The target was a YlbF family regulator from Clostridia: MSVSERAYELAKTLRESEEYRKYAEAKEKLQKDEENANMLQEFRRKQIELQIAEMAGEDIENCLEQLESIYQVLSMNPVVNEFLTAEYRLARLMTDVNRIIGEALDLWIDLDYVKKYMN

The starting binder was a nanobody, numbered sequentially along its chain: QVQLVESGGGLVQTGDSLRLSCAASGRTGLVYLMGWFRQAPGKERELVAAIYSVNGDTYYADFAKGRFTISRDNAKNMLYLRMSSLKPEDTAVYYCAATFNPIFSSSAESYSYWGQGTQVTVSS

The predicted pose of the binder on its target:
Amino acid sequence: MSVSERAYELAKTLRESEEYRKYAEAKEKLQKDEENANMLQEFRRKQIELQIAEMAGEDIENCLEQLESIYQVLSMNPVVNEFLTAEYRLARLMTDVNRIIGEALDLWIDLDYVKKYMN
Amino acid sequence: QVQLVESGGGLVQTGDSLRLSCAASGRTGLVYLMGWFRQAPGKERELVAAIYSVNGDTYYADFAKGRFTISRDNAKNMLYLRMSSLKPEDTAVYYCAATFNPIFSSSAESYSYWGQGTQVTVSS
């Protein structure tokens, strides 16, 4: 079986996972109410603004105050909270998948061997 | 701005337990993800455990599962790492880290705020 065929099998398994199912369900609930979806979108836009301001070395105090205000409202919204939780758990799963793949690739480079002969 | 100060490191023996603490101050209301990283001599920082502020969900690196417990006290703005069954390979500087980004990441580059670190040394 080719690498591509194995990758499609992995994608299918991920799509069938509890993490993805909960994410898709929470996303659908979020999208049913435009106010909830817009609230989250505003929050993410402000996070990007914060990142840009930090990279530019600008004063971020006003951006942080705005983010705090938005978060207070978001954290009280059960639909948004459910989505953020599901997104977090899916990202956690993807981190594990990426770690497994990364460790397998490192098996092609024997770092203990290199350290042994370079030290 | 978020300030992080670690404490609780020290010299212990194989099999011992140790609890690390991290005091957070400043704009802690925006911290969505906090975690513990460790850095052994000559190695890169690696995630040990993380906790999501919204609901307290946790993540553990494989080496930490079953031995380490991350927890957070929101009222005190404290993050903890209880380490049990310690091994010499757990010897490292342990760092508390935080980010405003609600999306999980195990990469050190995704965390904006760092403590100065606390040394944990596990002797044979």

All structures and binding effects here were predicted by computation, not measured.

## Step 1: D57→E and N101→R

Engineering D57→E into CDR2 and N101→R into CDR3 made the nanobody a tighter predicted partner, and this became the baseline. The starting design had no reliable docking position. Now E57 lay against target Y88 and R89 and formed salt bridges with R89 and R92, while R101 only grazed target Q47. An acid plausibly suited those arginines, though neither replacement was tested alone.

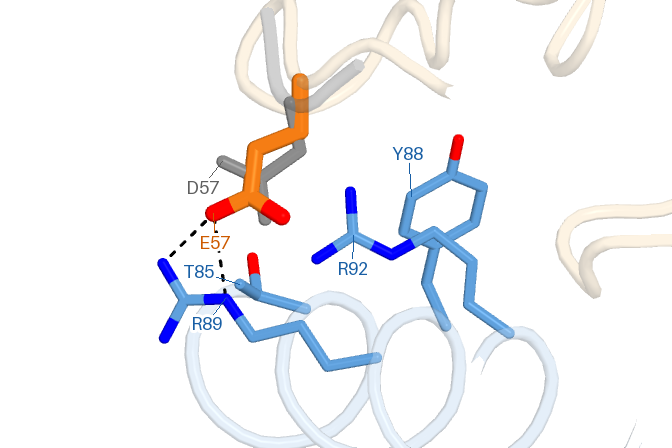
D57→E near target Y88, R89 and R92, with the old side chain gray, the new one orange and target residues blue. Only one of the repeated predictions is pictured each time, with dashes for its possible hydrogen bonds; the text goes by what most predictions agree on, which may be fewer bonds.

## Step 2: F100→M and S106→T

F100→M and S106→T, both within CDR3, had a roughly neutral influence on predicted binding. Methionine kept the backbone hydrogen bond to target Q47 and the packing on L64, but lost L50. Threonine, like serine, merely brushed target T95. The baseline stayed.

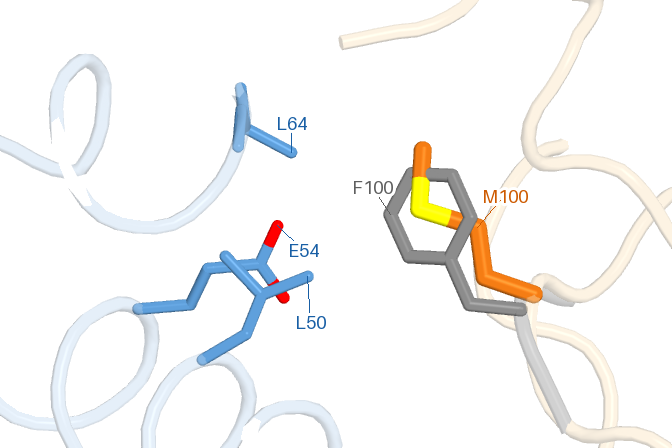
F100→M beside target L50, E54 and L64.

## Step 3: E57→G and F100→K

For E57→G with F100→K, predicted binding moved sharply downward, and no dependable complex emerged. Glycine removed the acid facing target R89 and R92, while lysine put a charge where a ring had met target L50 and L64. Either could have been responsible.

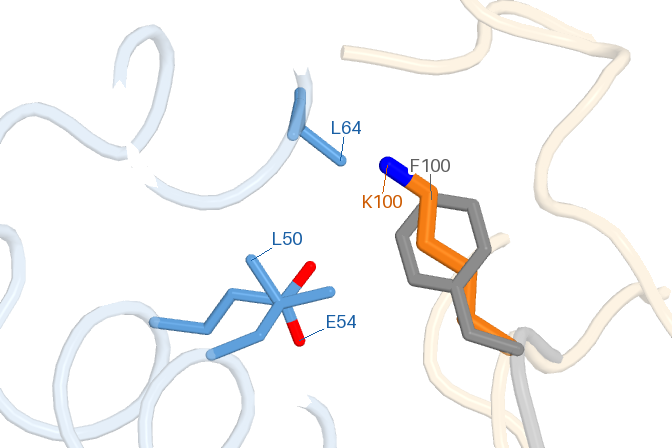
F100→K overlaid on the baseline pose, near target L50, E54 and L64.

## Step 4: Y32→W and E57→D

With Y32→W in CDR1 and E57→D applied, binding was predicted to be maintained, and neither was kept. Tryptophan added target L84 to the existing F43 and Y71 contacts. The shorter aspartate still paired with target R89 but no longer with R92. A gain may have offset a loss.

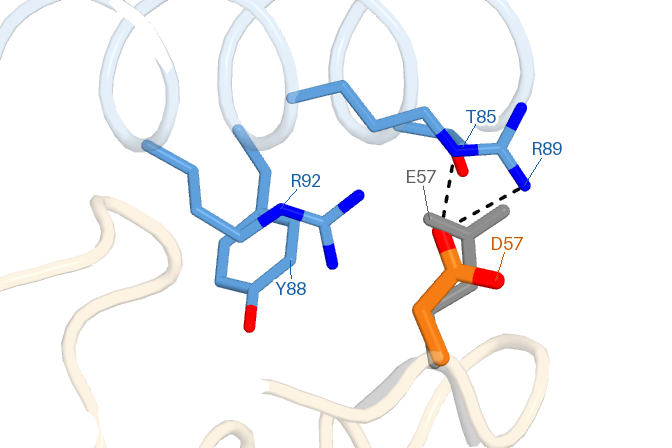
E57→D facing target Y88, R89 and R92.

## Step 5: L33→K and P102→S

In the variant with L33→K in CDR1 and P102→S in CDR3, predicted recognition was poorer than in the baseline. Its placement was uncertain. L33 had skimmed target Y88, and P102 had rested on target Q47 and L84. Lysine may have been unwelcome so near the target's arginines, but this pair could not establish that.

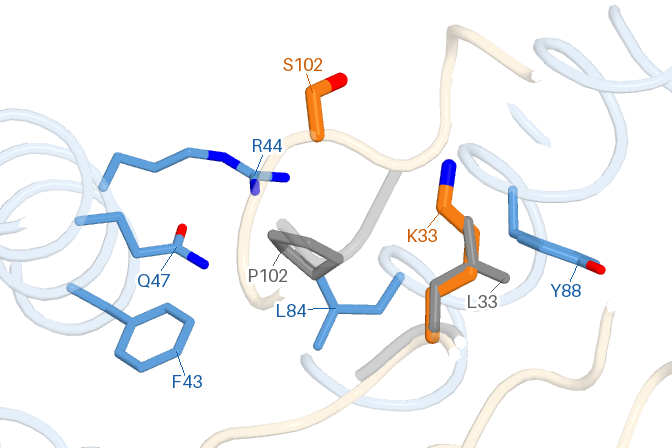
P102→S and L33→K superimposed on the baseline pose, near target R44, Q47, L84 and Y88.

## Step 6: L30→Y, Y32→V and V54→A

L30→Y and Y32→V in CDR1, with V54→A in CDR2, yielded a binder predicted to be about equivalent to the baseline, which remained. Y30 preserved leucine's contacts with target L64, L67 and E68. V32 held target Y71 but lost F43, and A54 stayed peripheral. New packing between binder R27 and target E65 perhaps compensated.

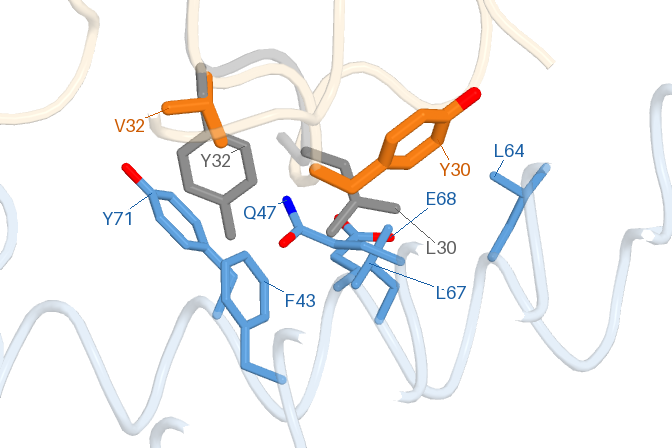
L30→Y and Y32→V among target F43, L64, L67, E68 and Y71.

## Step 7: L30→F and F100→Y

Introducing L30→F and F100→Y left the nanobody an essentially unchanged partner in the predictions. F30 touched target L64 and E68 but not L67. Y100 retained target L50 and L64, trading the backbone hydrogen bond to Q47 for a bond to E54. Both sites apparently accepted these rings, but the pair was not adopted.

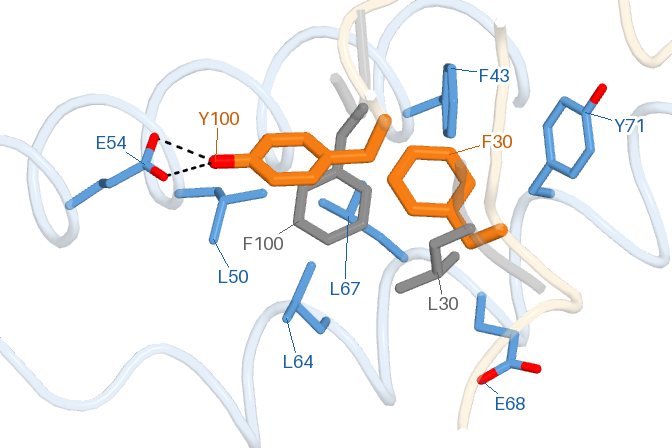
F100→Y and L30→F near target L50, E54, L64, L67 and E68.

## Step 8: L30→S and N55→R

L30→S, together with N55→R in CDR2, strongly disfavored predicted binding and left no credible pose. Serine offered little to cover target L64 and L67. Arginine replaced a hydrogen-bond partner of target T85 with a bulky positive group, possibly too close to target R89.

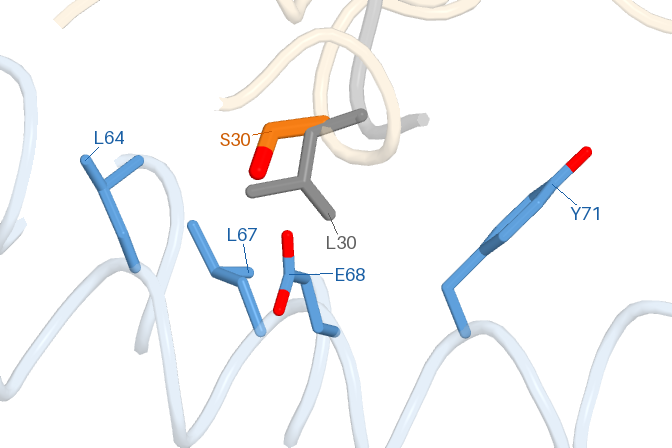
L30→S overlaid on the baseline pose, beside target L64, L67, E68 and Y71.

## Step 9: L30→I and Y52→K

For L30→I with Y52→K in CDR2, the predicted direction was steeply downward. No pose could be trusted. Isoleucine stayed hydrophobic, though its branching might have fitted target L64 and L67 poorly. Lysine, the more drastic replacement, removed the ring lying against target Y88.

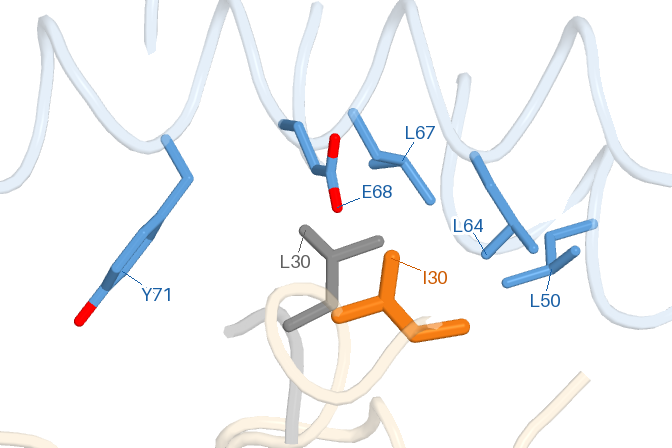
L30→I placed on the baseline pose, near target L64, L67 and E68.

## Step 10: E57→W and P102→N

With E57→W and P102→N applied, predicted binding was greatly reduced, and the docking became unreliable. Tryptophan could not form salt bridges with target R89 and R92, and the proline against target Q47 and L84 was gone. As in step 3, losing the acid was a plausible but unisolated cause.

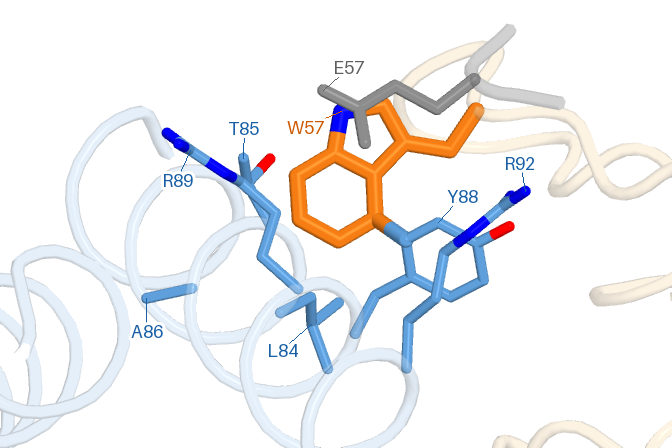
E57→W near target Y88, R89 and R92.

## Step 11: Y32→F and L33→Q

In the Y32→F, L33→Q variant, predicted recognition was greatly improved, making it the new baseline. F32 packed on target L84 as well as F43 and Y71. Where leucine had hardly reached target Y88, Q33 packed against it and formed a hydrogen bond. These gains seemingly outweighed contacts lost elsewhere, including the bond from binder N55 to target T85.

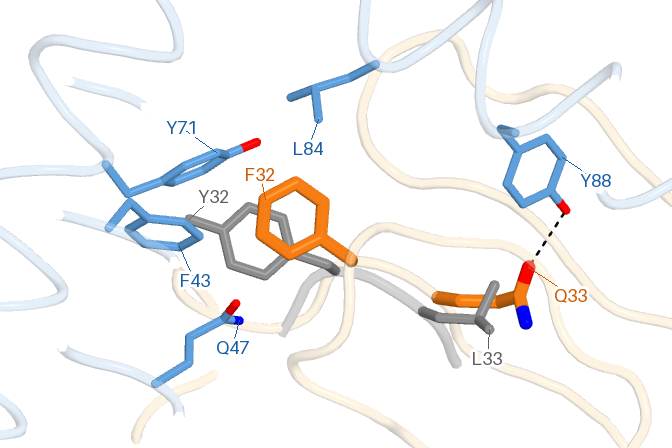
Y32→F and L33→Q among target F43, Y71, L84 and Y88.

## Step 12: Y52→L and S106→W

Y52→L and S106→W yielded a much looser predicted binder. W106 spread across target Y88, A91, R92 and T95 and hydrogen-bonded to Y88. However, L52 kept Y88 while losing tyrosine's bond to the target L84 backbone, and binder F32 left target F43. The bulky tryptophan may have shifted the interface, although the contacts did not clearly explain so large a drop.

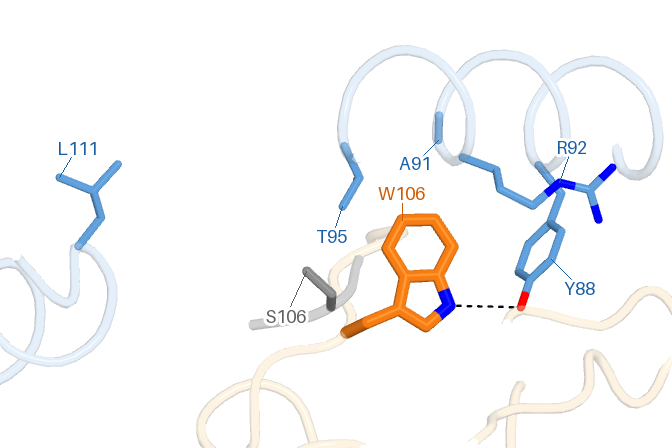
S106→W against target Y88, A91, R92 and T95.

## Step 13: Y52→F, R101→S and S107→R

Building in Y52→F, with R101→S and S107→R in CDR3, gave a tighter predicted partner, and all three were carried forward. F52 also gave up the backbone bond, but packed on target L84, T85 and Y88, suggesting that the ring mattered more than the hydroxyl. S101 made no lasting contact, where arginine had made only faint ones. R107 reached target D110 and Y113, whereas serine had just brushed target D112.

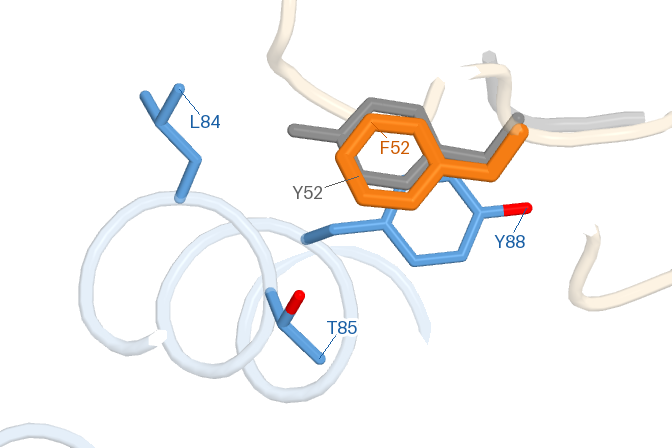
Y52→F against target L84, T85 and Y88.

## Step 14: V54→S and Y59→N

V54→S and Y59→N, both within CDR2, heavily disfavored predicted binding. Serine lost valine's packing on target N81, and binder F52 slipped off target T85. N59 stayed against target R92 and added hydrogen bonds to it and Y88. Those bonds perhaps could not repay the loss of nonpolar surface.

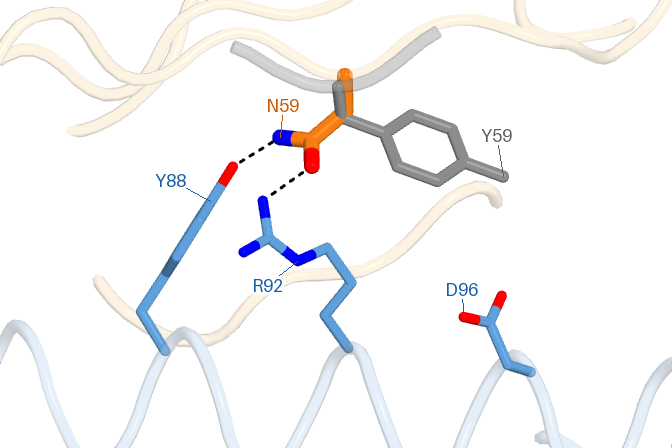
Y59→N near target Y88, R92 and D96.

## Step 15: P102→S and S106→D

For P102→S with S106→D, predicted binding moved upward, and both were kept. S102 exchanged proline's packing on target L84 for a hydrogen bond to target R44. D106 packed on target T95 and formed a salt bridge with R99, while binder R107 lost target D110. Since P102→S had also appeared in step 5, its effect apparently depended on, or was outweighed by, the accompanying replacements.

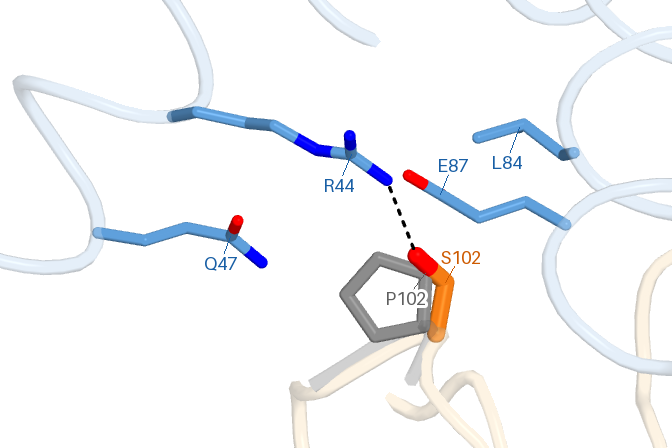
P102→S near target R44, Q47, L84 and E87.

## What the target wants

The best design combined steps 1, 11, 13 and 15, and had a confidently modelled interface and far better predicted binding than the start: QVQLVESGGGLVQTGDSLRLSCAASGRTGLVFQMGWFRQAPGKERELVAAIFSVNGETYYADFAKGRFTISRDNAKNMLYLRMSSLKPEDTAVYYCAATFSSIFSDRAESYSYWGQGTQVTVSS

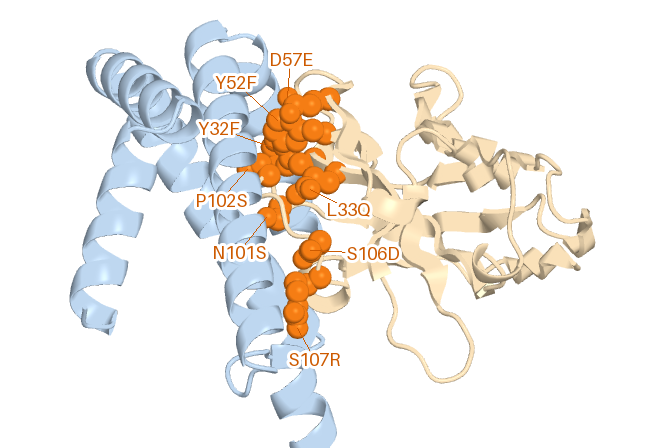
The final complex, with the target pale blue, the binder pale orange and side chains differing from the start as orange spheres.

The predictions favored nonpolar cover for the target's helices: binder F32 on target F43 and Y71, F52 on L84, T85 and Y88, and F100 on L50. The unvaried binder F104 covered target Y88, A91, R92 and T95. Leucine or an aromatic ring suited binder position 30, and the best design retained V54 and Y59 against target N81 and R92.

Around this core, the predictions favored acids facing target arginines, with binder E57 at R89 and R92 and D106 at R99. Neutral polar groups suited position 33, glutamine beside target Y88, and in the final setting position 102, serine beside target R44.

They disfavored designs that removed the acid at binder position 57 or the ring at 52, introduced positive charges at 33, 52, 55 or 100, or made both 54 and 59 small and polar. Because replacements always came in groups, these preferences remained inferences, and added contacts alone did not ensure better predicted binding.